# Tuning an antibody Fv against Ramlibacter GspK

The target is general secretion pathway protein GspK from Ramlibacter, possibly a single domain of it.

Target: MKIEVIGHVQNSSIPAGFPVCTELTPSNVGNMSARILAVMSATPQASSSDIRSLIAARFEKRYENLEDFAGKLQFLVGTGHLQEEEGMFAVTEKGASLVTWINSARPQMLERSTSANAGDVPH

Starting Fv: VH: EVQLEESGGGLVTPGGSLRLSCAASGYTSSSPAMSWVRQTPEKRLEWVAFILRGSRLQSYPDTVKGRFTISRDDAKNTLYLQMSSLQSEDTAMYYCTRELSLNKIYWGRGTTLTVSS VL: QAVVTQESALTTSPGETVTLTCRSSTGVPLWWTAANWVQEKPDHLFTGLIGAIDTRYAGVPVRFSGSLIGGKAALTITGAQTEDEAIYFCALFHNFKWVFGGGTKLTVL

In silico complex, binder last:
Amino acid sequence: MKIEVIGHVQNSSIPAGFPVCTELTPSNVGNMSARILAVMSATPQASSSDIRSLIAARFEKRYENLEDFAGKLQFLVGTGHLQEEEGMFAVTEKGASLVTWINSARPQMLERSTSANAGDVPH
Amino acid sequence: EVQLEESGGGLVTPGGSLRLSCAASGYTSSSPAMSWVRQTPEKRLEWVAFILRGSRLQSYPDTVKGRFTISRDDAKNTLYLQMSSLQSEDTAMYYCTRELSLNKIYWGRGTTLTVSS
Amino acid sequence: QAVVTQESALTTSPGETVTLTCRSSTGVPLWWTAANWVQEKPDHLFTGLIGAIDTRYAGVPVRFSGSLIGGKAALTITGAQTEDEAIYFCALFHNFKWVFGGGTKLTVL
Repeated sequence: MKIEVIGHVQNSSIPAGFPVCTELTPSNVGNMSARILAVMSATPQASSSDIRSLIAARFEKRYENLEDFAGKLQFLVGTGHLQEEEGMFAVTEKGASLVTWINSARPQMLERSTSANAGDVPH
Repeated sequence: EVQLEESGGGLVTPGGSLRLSCAASGYTSSSPAMSWVRQTPEKRLEWVAFILRGSRLQSYPDTVKGRFTISRDDAKNTLYLQMSSLQSEDTAMYYCTRELSLNKIYWGRGTTLTVSS
Repeated sequence: QAVVTQESALTTSPGETVTLTCRSSTGVPLWWTAANWVQEKPDHLFTGLIGAIDTRYAGVPVRFSGSLIGGKAALTITGAQTEDEAIYFCALFHNFKWVFGGGTKLTVL
């Protein structure tokens, strides 16, 4: 994986020098991104609110900060793991492949969990 | 309410070609994903093609890949299935489907394809 | 690839509760997929019942409900009626592919 350090990704508030991974892997993907891609690999398309509902049903996790959630969706569009048209999202082949890879390398990341100790990585 | 009406089915000899059409009536502010699904004489349902809005992504099972092409004309609200190199096992009732948020699928009434010598 | 398995046939009586199940041969993809339930009635009439696991389509009677039970998708009919006699298919979407089960013929006597 190639890592580039730039000052900003999807949000001008990201500190300078923060790593921005141009390729997501099971070792660097955050829980929110993984859960989004997991539900989207099983859904032809969905709105942002539907994606949150699917995650709540599948993972028992509620993402209530709507700005953070919207930012993550745009991040995944920017990295090529999601595609978006008129507020409707679908997974790309790249996104679906990453889900398969996560399931093989870190399947516990995709298990149902209500634990507060499940940490998100920056991606 | 969106209605789906398939047409273009008929009798074809093995090796032949045929194009199915599916007219959608009604209005939606965003075009959904669409598919072709067939029901064989043995009553099995088999998916045969999937297309996202704007023809951005298509997929096919291995059984039809290279022989079938799904396409859509959003200006006419019409879905197509171009079939070539038809074989007897392609004999089925063909349905178009419209797929909405939360995996809701709406079905047409179907059109019959018979491949027979 | 994935094989989706359903009971081939079930029999119930009016007023009874019956549950149909649907599982994938590759277990793990199933909990990511939203199982769809579709009813087929005579003359090739296909009607969607349940979307993403438990999402009922508009106009579908409340006696139809969807759930996940023991790693299987389930369709429950609470208080079956004679018009519920039909073939019920489950469908899973995964990685741009739909996979259908073999269908369960429900008889209501």

The site spans the S41 to D50 stretch, neighbouring L54, and a second segment from Q83 to A96. Binder residues carry a VH or VL label and are numbered sequentially along each chain; unlabelled residues belong to the target.

All structures and binding effects here come from prediction, with nothing measured in a lab. Each variant is built on the best design so far, the incumbent, and compared with it.

## 1. VH N103L / VL N95Y

VH N103 hydrogen-bonds to the A42 backbone and rests on T43, while VL N95 pairs backbones with S41. With these swaps, predicted binding appears diminished. The tyrosine reaches V91 to E93 and A96, but leucine cannot make the A42 bond, and VH R53 loses its E85 salt bridge. Either swap could be responsible, and neither stays.

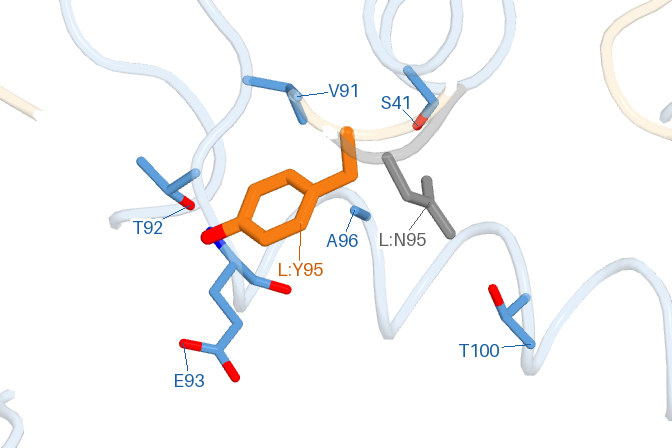
VL N95Y near S41, V91 to E93 and A96, with the old side chain gray, the new one orange and target residues blue. Each close-up shows one of several predicted models, with close polar atoms joined by dashes; the text follows the consensus of the predictions, so the two can differ.

## 2. VL F93Y

VL F93, in CDR-L3, lies against A42, T43 and P44. Predicted affinity improves, making this the incumbent. Tyrosine keeps those contacts, and VL N95 now touches A96. The hydroxyl has no evident partner, so the gain may come from subtly better loop seating.

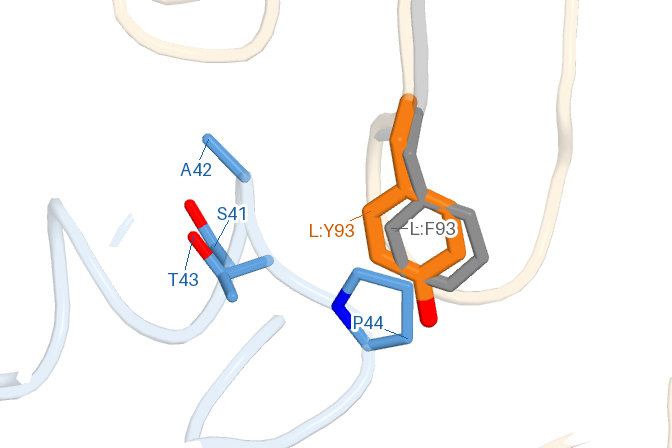
VL F93Y beside S41, A42, T43 and P44.

## 3. VH L102I

VH L102, in CDR-H3, sits against D50 and L54. What this swap does to modelled binding is weaken it, so leucine stays. Isoleucine touches the same pair, but VH N103 loses A42 and T43. Branching closer to the backbone may nudge that neighbour out of place.

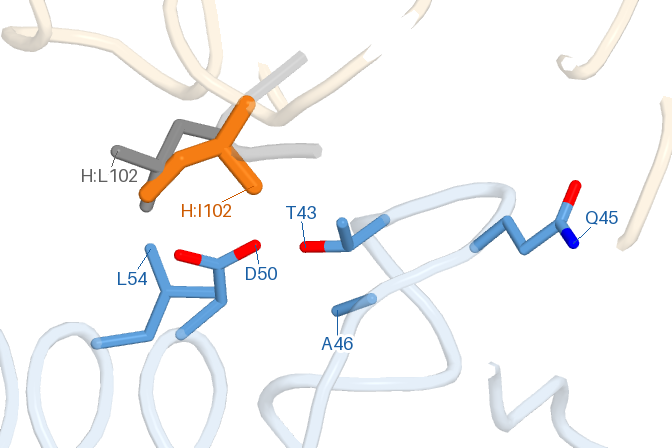
VH L102I with T43, D50 and L54.

## 4. VL F96I

VL F96 covers V91, T92, E93 and A96. After the swap, the binder is predicted to bind far more loosely, and phenylalanine stays. No reliable complex emerges to inspect, but a smaller, branched side chain probably cannot span this patch as a flat ring does.

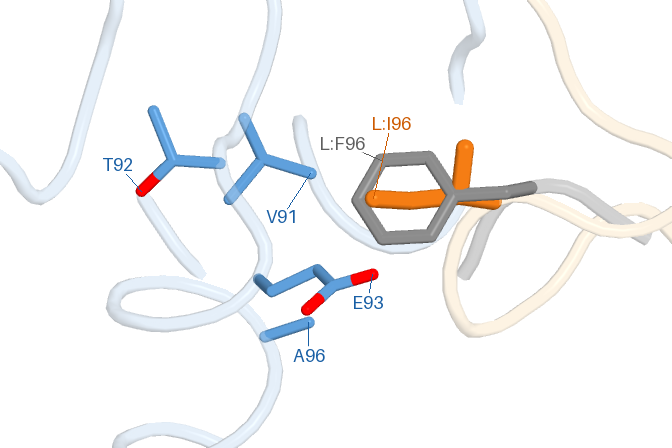
VL F96I by V91, T92, E93 and A96.

## 5. VH S101V / VL Y93K

VH S101 hydrogen-bonds to D50 and the S47 backbone, and VL Y93 covers A42 to P44. In this variant, predicted binding appears greatly diminished, so both swaps are dropped. The model cannot place the Fv with confidence. Losing either the serine hydroxyl or the aromatic ring could explain that.

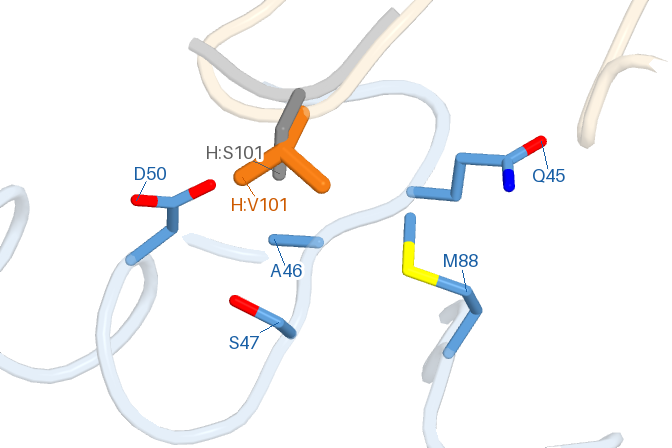
VH S101V near S47 and D50, overlaid on the earlier design's pose.

## 6. VH L102K

This swap replaces the leucine that meets D50 and L54. Computed affinity worsens sharply, and the incumbent stands. Lysine might seem a natural partner for D50, yet no trustworthy pose results. The spot probably needs leucine's particular nonpolar shape more than a charge.

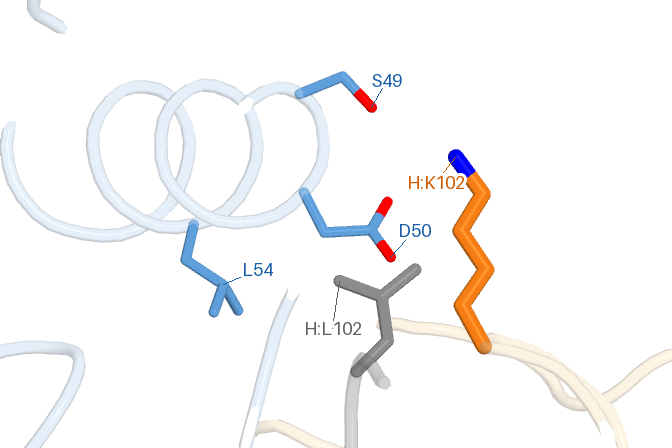
VH L102K near S49, D50 and L54, overlaid on the earlier design's pose.

## 7. VL Y93W

VL Y93 rests on A42, T43 and P44. Tryptophan here is predicted to weaken binding, so tyrosine remains. The larger ring keeps those contacts, but VL N95 loses its S41 backbone bond and its contact with A96. The bulk seems to displace the nearby part of the loop.

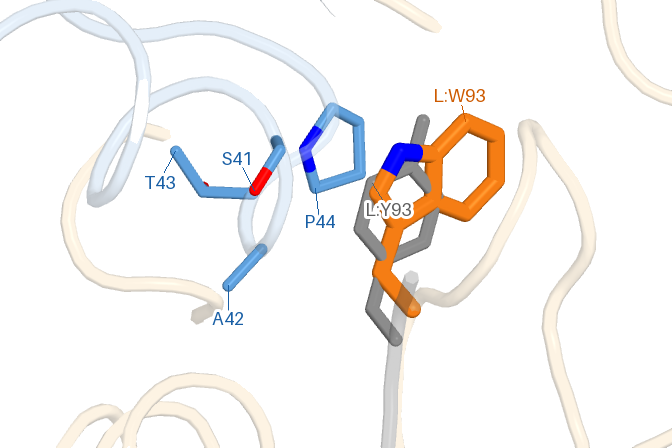
VL Y93W against S41 to P44.

## 8. VH L57I / VL T33V

VH L57 leans on E93, while VL T33 only grazes A42 and R58. After both swaps, the binder is expected to bind tighter, and the pair carries forward. The isoleucine just skims V91 and E93, while valine settles onto A42. VH L52 also gains Q83, and VL W32 gains A38. A methyl in place of a hydroxyl plausibly suits nonpolar A42, though neither swap is tested alone.

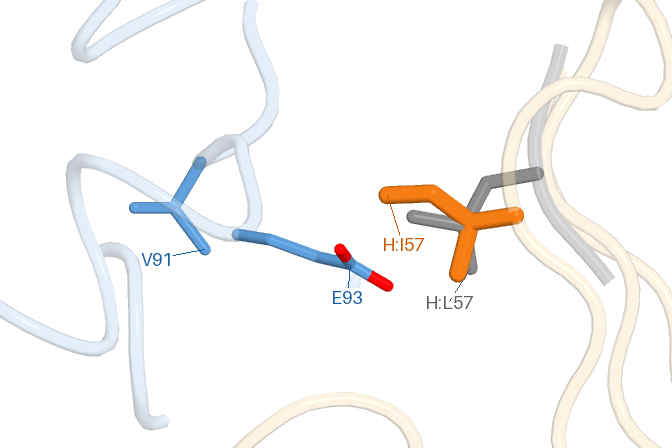
VH L57I next to V91 and E93.

## 9. VL F96Y

The VL F96 ring lies across V91 to E93 and A96. With tyrosine there, modelled binding appears diminished, and the swap is dropped. It hydrogen-bonds to the backbone of V91, T92 and E93, but no longer packs against T92 or A96. VL W31 and VL W32 also lose their holds on R58 (a backbone bond) and A38. Satisfying the hydroxyl may cost a better overall fit.

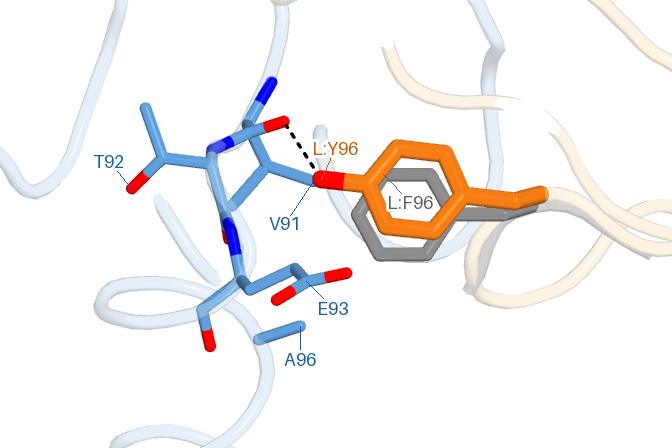
VL F96Y with V91, T92, E93 and A96.

## 10. VL W31Y/Y93T

VL W31 touches R58 and L110 and bonds to R58 through its backbone; VL Y93 now spans S41 to P44. Predicted affinity worsens greatly, so the incumbent holds. There is no dependable pose. Threonine probably covers too little of that stretch, but the two effects cannot be separated.

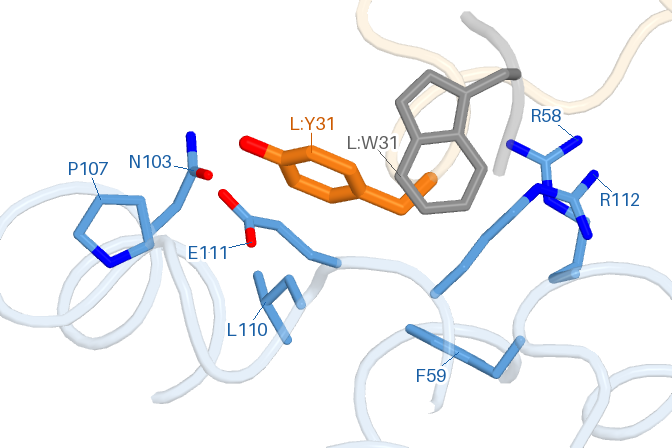
VL W31Y near R58, L110 and R112, overlaid on the earlier design's pose.

## 11. VL Y93D/N95Q

VL Y93 covers S41 to P44, and VL N95 pairs with the S41 backbone. What these swaps do to computed binding is weaken it severely, and the variant is discarded. The docking is too uncertain to read. A carboxylate facing A42 and P44 is a plausible problem, though this pair alone cannot establish that.

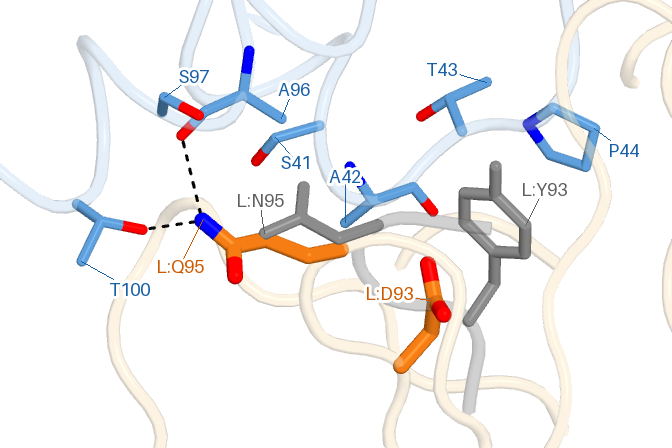
VL Y93D/N95Q around S41 to P44, A96 and T100.

## 12. VL W31E/V33D

In CDR-L1, VL W31 contacts R58 and L110, and VL V33 touches A42. After these swaps, the binder is predicted to bind about as before, so the incumbent stays. The glutamate finds no steady partner, while the aspartate forms salt bridges with R58 and R112. Charge pairing may offset the lost nonpolar contact.

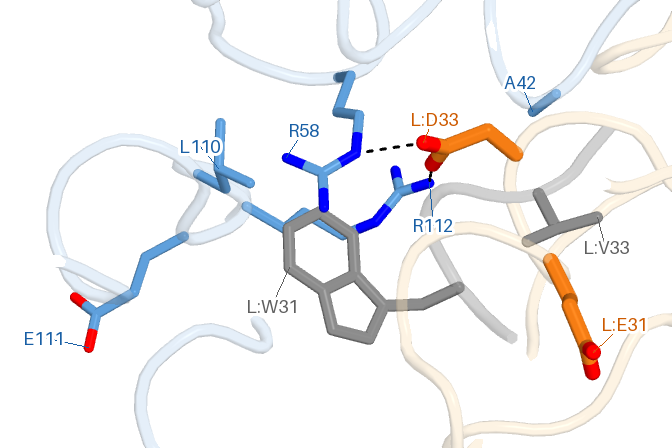
VL W31E/V33D near A42, R58, L110 and R112.

## 13. VH E99S / VL W98M

Both VH E99 and VL W98 press on P44, and the VH E99 backbone bonds to Q45. With the two replaced, predicted binding appears much diminished, and neither swap is kept. No convincing complex forms in the model. Shrinking both side chains may open up the pocket around the proline.

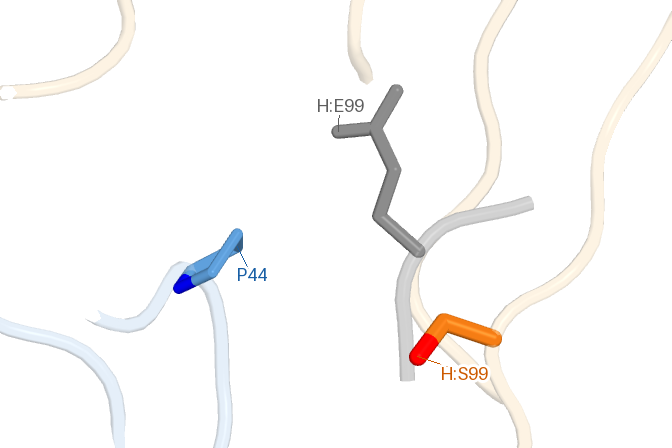
VH E99S at P44.

## 14. VL W98F

Here VL W98, which sits against P44, changes alone. Modelled affinity worsens steeply, so tryptophan stays. Phenylalanine hardly reaches the proline. VH E99 also loses P44, while VH S101 and VH N103 lose their bonds to the S47 and A42 backbones. The full indole ring seems to hold this stretch in position for CDR-H3.

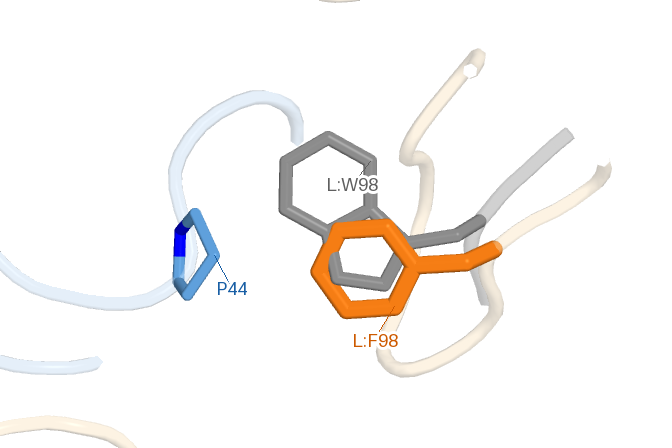
VL W98F at P44.

## 15. VL N95Q

VL N95 meets S41 backbone to backbone. This swap is predicted to strengthen binding, and it joins the incumbent. Glutamine keeps that bond, adds hydrogen bonds to S41 and the A96 backbone, and packs against both. Its extra methylene probably supplies the reach. This also points to VL Y93D as the main liability in variant 11.

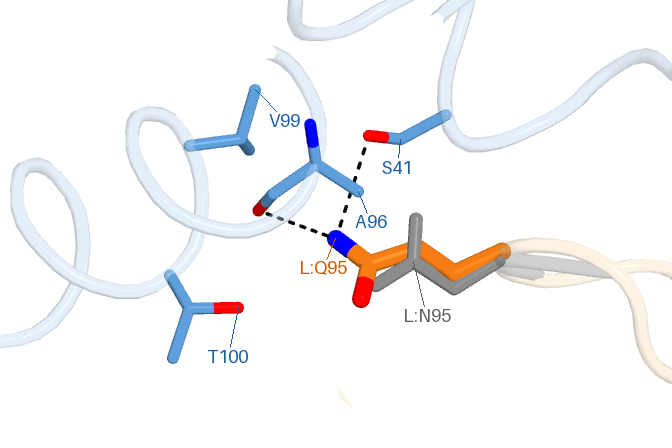
VL N95Q among S41, A96, V99 and T100.

## 16. VL H94L

VL H94 only brushes S41. After the swap, the binder is expected to bind much more loosely, so it is dropped. Leucine contacts A42, while VL Q95 loses its added hydrogen bond and packing with S41. Even a lightly engaged residue may help orient its neighbour.

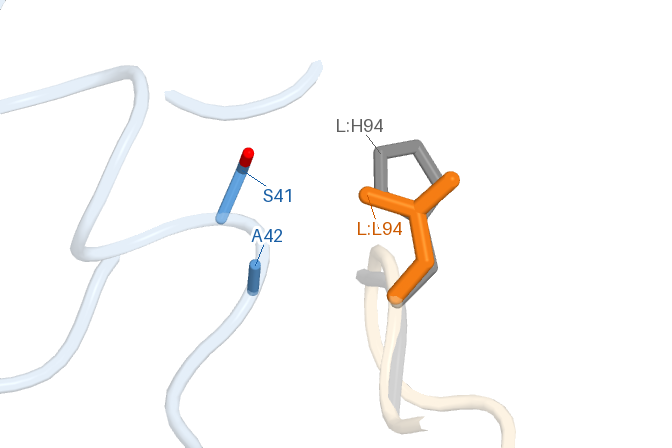
VL H94L beside S41 and A42.

## 17. VH L100Y / VL H94Y

VH L100 grazes Q45, and VL H94 grazes S41. With both tyrosines present, predicted binding appears enhanced, and both are kept. VH Y100 still scarcely meets Q45, whereas VL Y94 lies against S41. That contact suggests a larger flat ring suits this spot, but the credit cannot be divided.

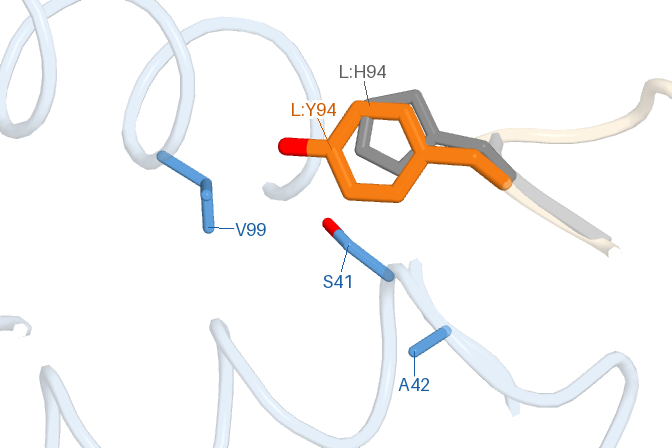
VL H94Y near S41, A42 and V99.

## The resulting design

Variant 17 is the best overall, carrying VH L57I/L100Y and VL T33V/F93Y/H94Y/N95Q. It is predicted to bind far better than the starting Fv, with a confidently modelled interface.

Final Fv: VH: EVQLEESGGGLVTPGGSLRLSCAASGYTSSSPAMSWVRQTPEKRLEWVAFILRGSRIQSYPDTVKGRFTISRDDAKNTLYLQMSSLQSEDTAMYYCTREYSLNKIYWGRGTTLTVSS VL: QAVVTQESALTTSPGETVTLTCRSSTGVPLWWVAANWVQEKPDHLFTGLIGAIDTRYAGVPVRFSGSLIGGKAALTITGAQTEDEAIYFCALYYQFKWVFGGGTKLTVL

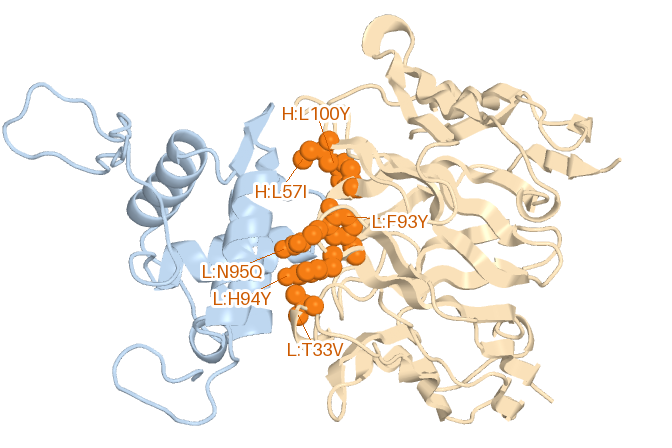
The final complex, with the target pale blue, the binder pale orange and side chains that differ from the start as orange spheres.

## What this target wants

The predictions favor an aromatic cradle around A42 to P44: tyrosine at VL 93 and tryptophan at VL 98, alongside VH F50. They favor phenylalanine at VL 96 over V91 to A96, and glutamine at VL 95 to bridge S41 and A96. Tyrosine at VL 94 also fits, though it is only tested in a pair.

In CDR-H3, the modelled preference is leucine at VH 102 against D50 and L54. Its polar neighbours VH S101 and VH N103, along with VH E99, look worth keeping, although each is changed only in combination. CDR-L1 seems more flexible, accepting either nonpolar contact or an acidic pair near R58 and R112.

The predictions argue against smaller or charged residues in the cradle, tryptophan at VL 93, leucine at VL 94, isoleucine or tyrosine at VL 96, and isoleucine or lysine at VH 102. Check the neighbours after any swap, since a residue can keep its own contacts while disrupting theirs.